Designing a nanobody against the acetyltransferase NatE

The target is the N-terminal methionine N(alpha)-acetyltransferase NatE: MIELGDITPHNVKQLKKLNSVIFPVSYNEKFYKDVLTSGDYAKFAFYNDIIVGGVCCRVDSSDNRRRLYIMTLGCLAAYRCLGIGTVMLKHVLKLAETDGHIDSVYLHVQINNDTAMAFYKNFGFEVIETKSSYYKRIEPSDAYVLEKKLK

The starting nanobody, numbered sequentially along its chain like the target: EVQLLESGGGLVQAGDSLRLSCAASGRFPSFNAMGWFRQAPGKEREFVAAINWDGSSTYYADSVKGRFTISRDNAKNTVYLQMNSLKPEDTAIYYCAAQDPYPGDSLEEEDDADYWGQGTQVTVSS

Predicted complex (target, then binder):
Amino acid sequence: MIELGDITPHNVKQLKKLNSVIFPVSYNEKFYKDVLTSGDYAKFAFYNDIIVGGVCCRVDSSDNRRRLYIMTLGCLAAYRCLGIGTVMLKHVLKLAETDGHIDSVYLHVQINNDTAMAFYKNFGFEVIETKSSYYKRIEPSDAYVLEKKLK
Amino acid sequence: EVQLLESGGGLVQAGDSLRLSCAASGRFPSFNAMGWFRQAPGKEREFVAAINWDGSSTYYADSVKGRFTISRDNAKNTVYLQMNSLKPEDTAIYYCAAQDPYPGDSLEEEDDADYWGQGTQVTVSS
Repeated sequence: MIELGDITPHNVKQLKKLNSVIFPVSYNEKFYKDVLTSGDYAKFAFYNDIIVGGVCCRVDSSDNRRRLYIMTLGCLAAYRCLGIGTVMLKHVLKLAETDGHIDSVYLHVQINNDTAMAFYKNFGFEVIETKSSYYKRIEPSDAYVLEKKLK
Repeated sequence: EVQLLESGGGLVQAGDSLRLSCAASGRFPSFNAMGWFRQAPGKEREFVAAINWDGSSTYYADSVKGRFTISRDNAKNTVYLQMNSLKPEDTAIYYCAAQDPYPGDSLEEEDDADYWGQGTQVTVSS
């Protein structure tokens, strides 16, 4: 039983704890403030009423172009392979498609993260760039930029 | 791509004031912080001042605290460095720097910056 729930100022500390377990990097205070203003593009994932994952996105607007940036998407290792990532990604893709004004969805993936690469490629994401030294405190430091065009 | 363009440098006398500007252009994403570093002849580039994305936090090197003020215009994506009571030791090339959001910390060391401007010369004569 997979459900998505709101991230609020009351429960955002749970997101901080979750992210510290799921991801190899620390996210700064701007990240959490942006999450709280992202509306339905930021959600917890619940498995049988237990918070096990989350998706956090931001809409970037520039020059009359809008892109959805996936800041984080992940779940606890013990809950992998239960379709939780798919529910989260489908949710934000459906929102972006229904919006009608999002040109593409994009994210960074560490270059050694083959599991994430396979996951996103199955949803039609393609590598459009390699960004050198994107991650400051982990190795490898380089990231692929993945993009799925909606228009 | 992100581009940072500094302006406002020049030659001034000790005790004078000068205001530097840095305009950021380009697409995605908004910055976690913007700031200024400087490099005097024969020295390594050093931190001067930084301001976070919404202007709520400012940071200064001890050597400029009380004399320099960093500010930003969110509507124009521009940061300013007001330099008062200038001294000959403030002579340097001043570089605008910016830091990508997530993941990241404060912009206080050269390695924290993801983008750099071309630099603007400030010369303070005695």

Every structure and every effect on binding described here comes from calculation, not from measurement.

The first variant is D112F. In the starting design, Asp112 of the binder's CDR3 only grazes the target's Arg137. The swap is predicted to be harmful, and the starting design remains the incumbent. The variant cannot be placed reliably on the target, so its contacts are unknown, but an acid plausibly suits the neighborhood of an arginine better than a hydrophobic ring does.

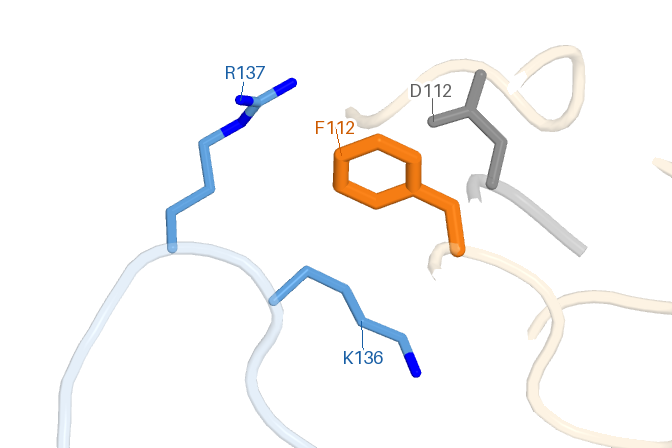
D112F near the target's Lys136 and Arg137, with the old side chain gray, the new one orange and the target's residues blue. Throughout, dashed lines are the polar contacts of just the one model drawn; a bond that most other predictions lack is treated as absent in the text.

D100S+Y102D+Y115V changes three CDR3 residues. Asp100 forms a salt bridge with the target's Lys131, and Tyr115 hydrogen bonds to the same lysine. Tyr102 lies against the target's Tyr27, Lys30, Phe31, Asp34, Arg58, Tyr69 and Met71, with hydrogen bonds to Asp34 and Arg58. The calculation disfavors this variant and yields no dependable complex. Losing so well-surrounded a ring looks costly, though the swaps cannot be judged separately here.

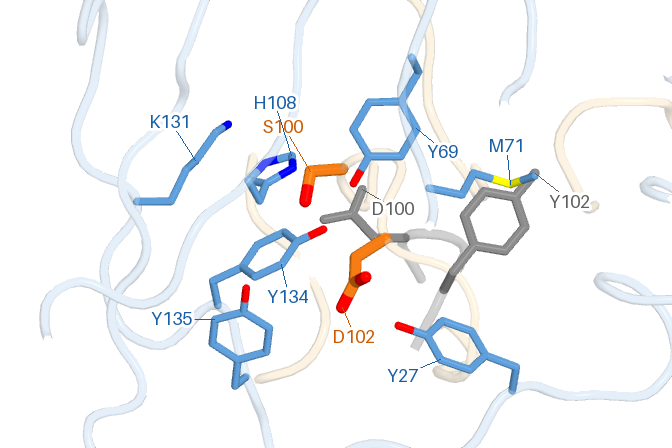
Y102D and D100S, shown with the target's Tyr27, Tyr69, Met71, Lys131 and Tyr134.

D100E lengthens by one carbon the binder acid that pairs with the target's Lys131. This variant is expected to be a stronger binder and becomes the incumbent. Surprisingly, the salt bridge fades to a marginal contact. The binder's Tyr102 trades a backbone hydrogen bond to the target's Tyr134 for backbone bonding with Asn28, while its Pro103 loses contact with the target's Val25 and Tyr27. The benefit may therefore come from a reseating of CDR3 more than from the glutamate's own contacts.

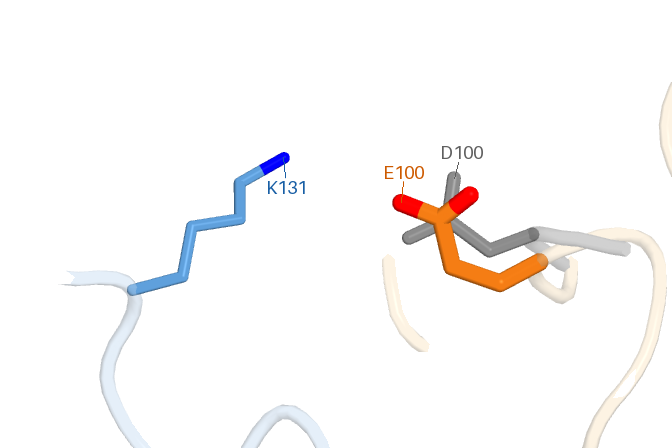
D100E beside the target's Lys131.

S30Q+Y102F enlarges a CDR1 serine that brushes the target's Lys30 and removes the hydroxyl of Tyr102, which hydrogen bonds to the target's Asp34 and Arg58. The pair is predicted to be severely damaging and is dropped. No trustworthy arrangement of the two proteins emerges. Phenylalanine cannot make those side-chain bonds, which offers one explanation, but the glutamine may also contribute.

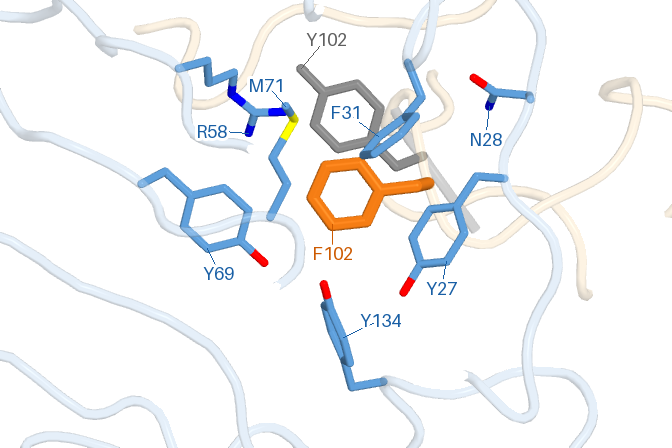
Y102F among the target's Tyr27, Asn28, Phe31, Arg58, Tyr69 and Met71.

P29R replaces a CDR1 proline that has no consistent contact with the target. The variant is inferior by the score, so the incumbent stands. Its placement is uncertain, and the contacts offer no explanation. Proline restricts the backbone, so removing it might change how this loop sits among its present neighbors.

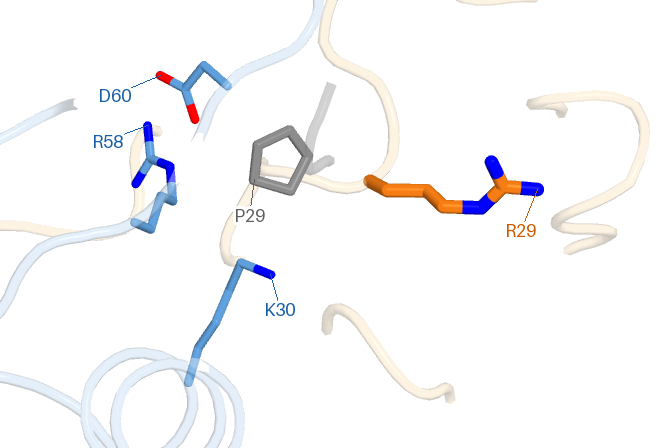
P29R laid onto the incumbent's pose, near the target's Lys30, Arg58 and Asp60.

In F28L+N32L+D114K, two swaps fall in CDR1 and one in CDR3. The binder's Phe28 now only skims the target's Asp60 and Ser61, its Asn32 hydrogen bonds to the target's Asn28, and its Asp114 forms a salt bridge with Lys136. The result is expected to be a much weaker binder and is discarded. With no credible pose, we can only reason from chemistry: leucine cannot keep the hydrogen bond, and the new lysine would face a like charge.

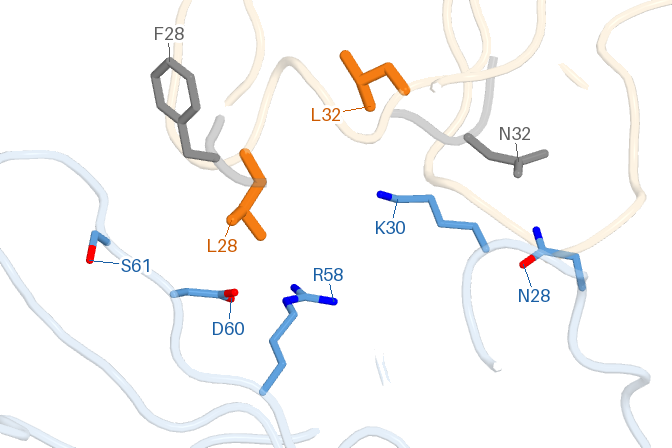
F28L and N32L overlaid on the incumbent's pose, with the target's Asn28, Lys30, Asp60 and Ser61.

Y102D now appears alone. The binder's Tyr102 fills a pocket lined by the target's Tyr27, Phe31, Tyr69 and Met71, bonding to Asp34 and Arg58 through its side chain and to Asn28 through its backbone. The swap is predicted to be harmful and is not kept. The nanobody adopts a different pose, in which Asp102 touches only the target's Tyr134. A short, charged side chain probably cannot fill this largely aromatic pocket, and it would also sit near the target's acidic Asp34.

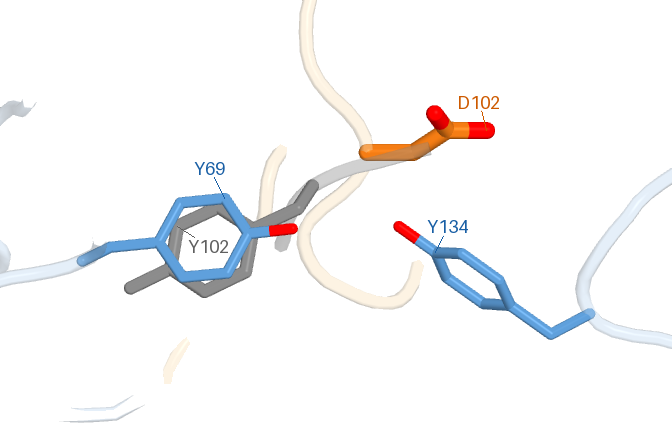
Y102D with the old binder laid onto the new pose, beside the target's Tyr69 and Tyr134.

G104T adds a branched side chain to a CDR3 glycine that makes a backbone hydrogen bond with the target's Asn28. The calculation disfavors it, and glycine stays. Thr104 rests against Asn28, but that hydrogen bond is gone, as is one from the binder's Tyr102 to the same residue. Glycine's small size and flexibility seem to let the loop approach Asn28 closely.

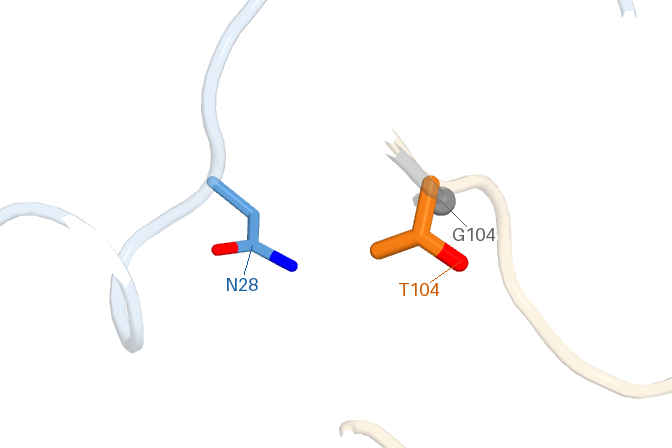
G104T next to the target's Asn28.

F28Y+P101E+Y102D alters the CDR1 phenylalanine at the fringe of the target's Asp60 and Ser61, along with two CDR3 residues. Pro101 leans on the target's Lys30 and makes a backbone hydrogen bond with Asn28, and Tyr102 occupies the aromatic pocket. This variant is far inferior by the score and is set aside, with no reliable model of its complex. Y102D is already unfavorable alone, so the result says little about either companion swap.

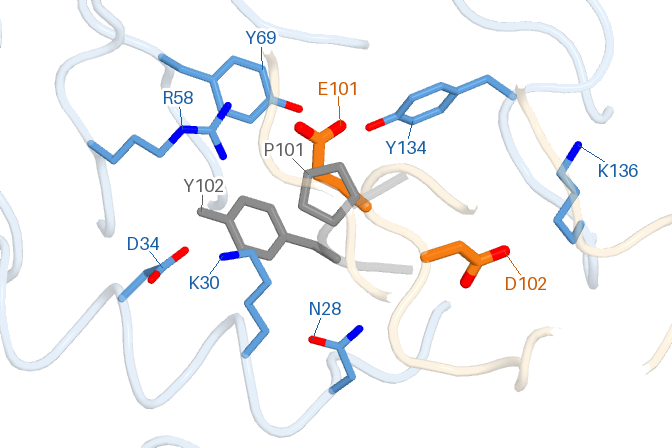
Y102D and P101E laid onto the incumbent's pose, with the target's Asn28, Lys30, Asp34, Arg58 and Tyr69.

P101A+G104Y+D114E replaces two CDR3 residues that hydrogen bond to the target's Asn28 through the backbone, and lengthens the acid paired with its Lys136. The combination is predicted to be very damaging, leaving the incumbent unchanged. The binder's position is again unresolved. A tyrosine at 104 may crowd the approach to Asn28, as threonine appears to, though the other swaps could share responsibility.

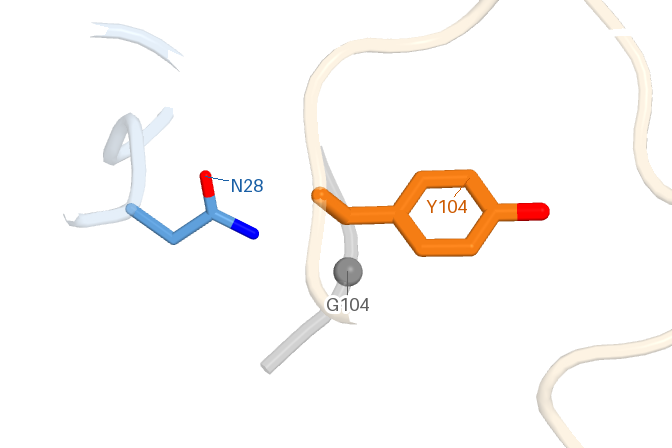
G104Y beside the target's Asn28.

P29R+N32Y+P103I involves both loops. In CDR1, Pro29 has no regular partner and Asn32 hydrogen bonds to the target's Asn28. In CDR3, Pro103 makes only glancing contact with the target's Ser26 and Tyr134. This variant is expected to be a much stronger binder and takes over as the incumbent. Tyr32 spreads across the target's Asn28, Glu29 and Lys30 and hydrogen bonds to Glu29. Ile103 nestles among the target's Tyr27, Tyr134 and Tyr135, a natural setting for a hydrophobic side chain. Arg29 has no lasting contact. Since P29R alone is unfavorable, the gain more likely comes from the added packing at 32 and 103, although neither swap is isolated.

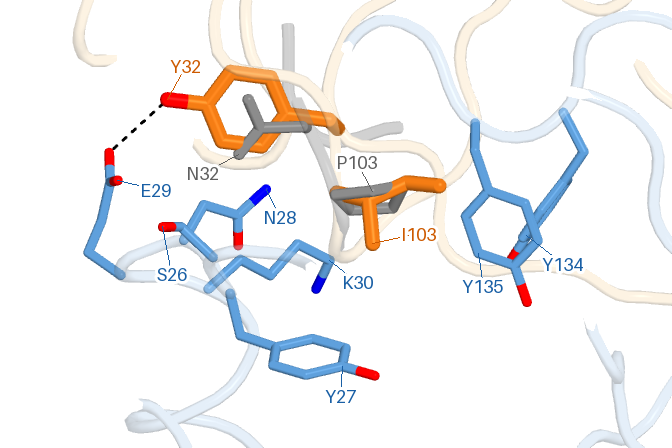
P103I and N32Y with the target's Tyr27, Asn28, Glu29, Lys30, Tyr134 and Tyr135.

G26A+Y32D+Y115D changes CDR1's Gly26, which has a backbone hydrogen bond with the target's Ser62, and the newly installed Tyr32, which covers the target's Asn28 to Lys30. It also replaces CDR3's Tyr115, now resting against the target's Lys131. The calculation strongly disfavors the variant, and it goes no further. Ala26 merely brushes the target's Asp63. Asp32 hydrogen bonds to Asn28 and touches Lys30 but loses Glu29, and Asp115 forms a salt bridge with Lys131. The new charge pair apparently cannot make up for two lost rings and a backbone bond.

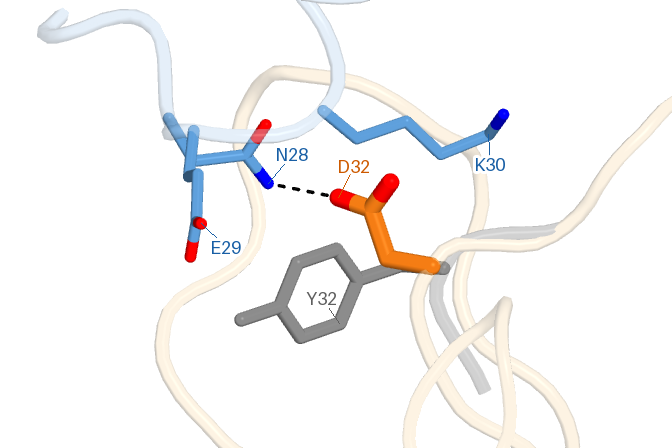
Y32D against the target's Asn28, Glu29 and Lys30.

G26S+Y102F+Y115N again changes the glycine bonded to the target's Ser62 and the tyrosine against its Lys131, together with Tyr102, which hydrogen bonds to the target's Asp34. The variant is expected to be a far weaker binder, and the incumbent holds. Ser26 and Asn115 keep no persistent contacts, although the binder's Arg29 gains a backbone hydrogen bond with the target's Lys30. Phe102 stays in the pocket and retains the backbone bonds with Asn28, but loses the Asp34 hydrogen bond and the contact with Lys30. The ring thus seems sufficient to occupy the pocket, while the penalty could arise at any of the three positions.

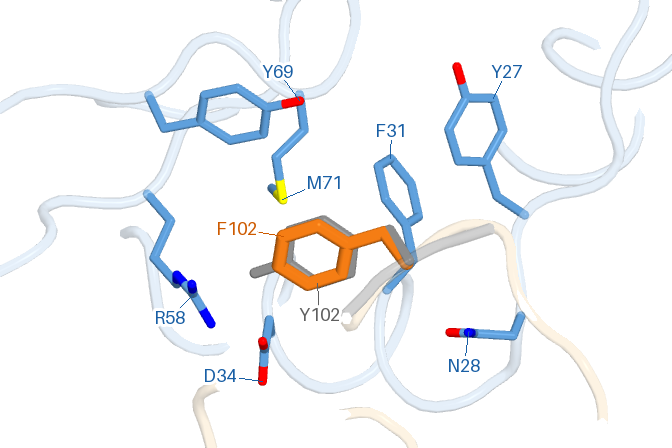
Y102F with the target's Asn28, Phe31, Asp34, Arg58, Tyr69 and Met71.

E108T+D114W removes two CDR3 acids: Glu108, which has no stable contact, and Asp114, which forms the salt bridge with the target's Lys136. The pair is predicted to be advantageous and is carried forward. Thr108 also stays clear of the target, whereas Trp114 lies against the target's Tyr134 and Lys136 and hydrogen bonds to the Tyr134 backbone. Nearby, the binder's Glu100 gains a hydrogen bond to Tyr134, its Asp112 a salt bridge with Arg137, and its Ala113 a backbone hydrogen bond with Lys136. The contacts suggest that tryptophan helps seat CDR3 along this target loop, though an indirect effect of Thr108 cannot be excluded.

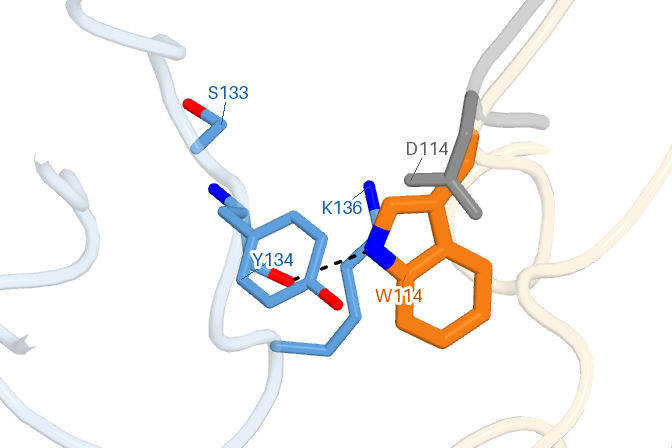
D114W beside the target's Ser133, Tyr134 and Lys136.

F28W+F31W+Y102G enlarges two CDR1 phenylalanines, of which Phe28 has no sustained contact and Phe31 just reaches the target's Lys30. It also strips the side chain from Tyr102 in the aromatic pocket. This variant is markedly inferior by the score and is not retained. No convincing complex is obtained. An emptied pocket is the likeliest cause, in keeping with Y102D, but the tryptophans are not tested separately.

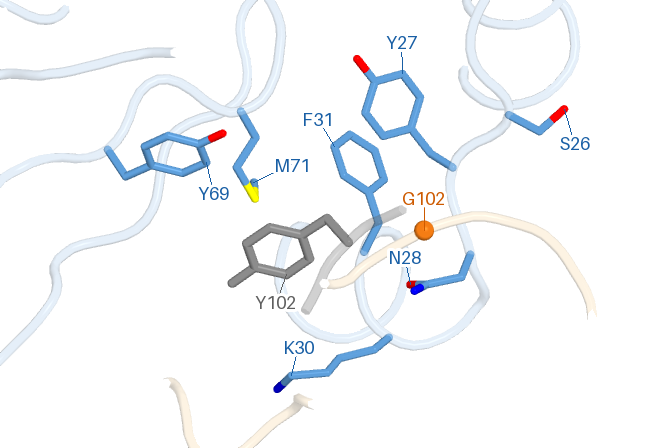
Y102G laid onto the incumbent's pose, with the target's Tyr27, Asn28, Lys30, Phe31, Tyr69 and Met71.

The best design overall carries P29R+N32Y+D100E+P103I+E108T+D114W. It has a confidently modelled interface and is expected to be a much stronger binder than the starting nanobody. Its sequence is: EVQLLESGGGLVQAGDSLRLSCAASGRFRSFYAMGWFRQAPGKEREFVAAINWDGSSTYYADSVKGRFTISRDNAKNTVYLQMNSLKPEDTAIYYCAAQEPYIGDSLTEEDDAWYWGQGTQVTVSS

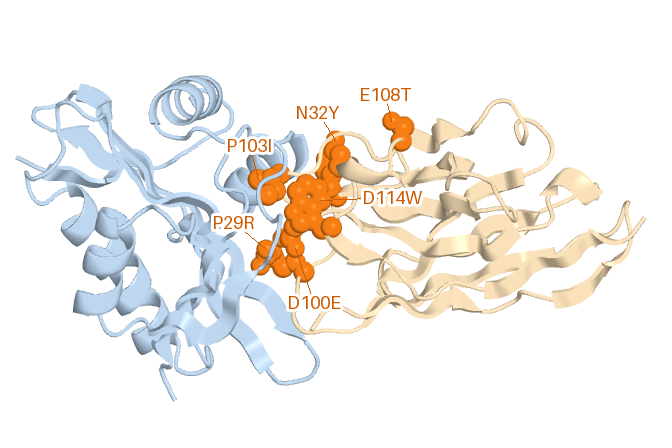
The final complex, with the target pale blue, the binder pale orange and the side chains that differ from the start as orange spheres.

The predictions favor an interface built around the binder's Tyr102, with its ring against the target's Phe31, Tyr69 and Met71 and its hydroxyl bonded to Asp34. On either side, Pro101 and Gly104 join it in backbone hydrogen bonding with the target's Asn28. The favored designs surround this core with larger side chains, though these arrive in combinations: a hydrophobic isoleucine at 103 among the target's tyrosines, a tyrosine at 32 over its Asn28 to Lys30, and a tryptophan at 114 against its Tyr134 and Lys136.

At the edges, the calculations favor glutamate over aspartate at binder position 100, and they retain Asp105 and Asp112 opposite the target's Arg137 and Tyr115 at its Lys131. The binder's Arg29 ends up touching the target's Asp60, Tyr69 and Tyr106, but its value appears to depend on context.

The predictions argue against shrinking or charging position 102, adding bulk at 104, and putting a hydrophobic ring at 112. Variants that remove the Tyr102 hydroxyl or replace Gly26 or Tyr115 also fare poorly, though always alongside other swaps. On this target, the computed gains go with close packing and backbone hydrogen bonds, even when a salt bridge is given up along the way.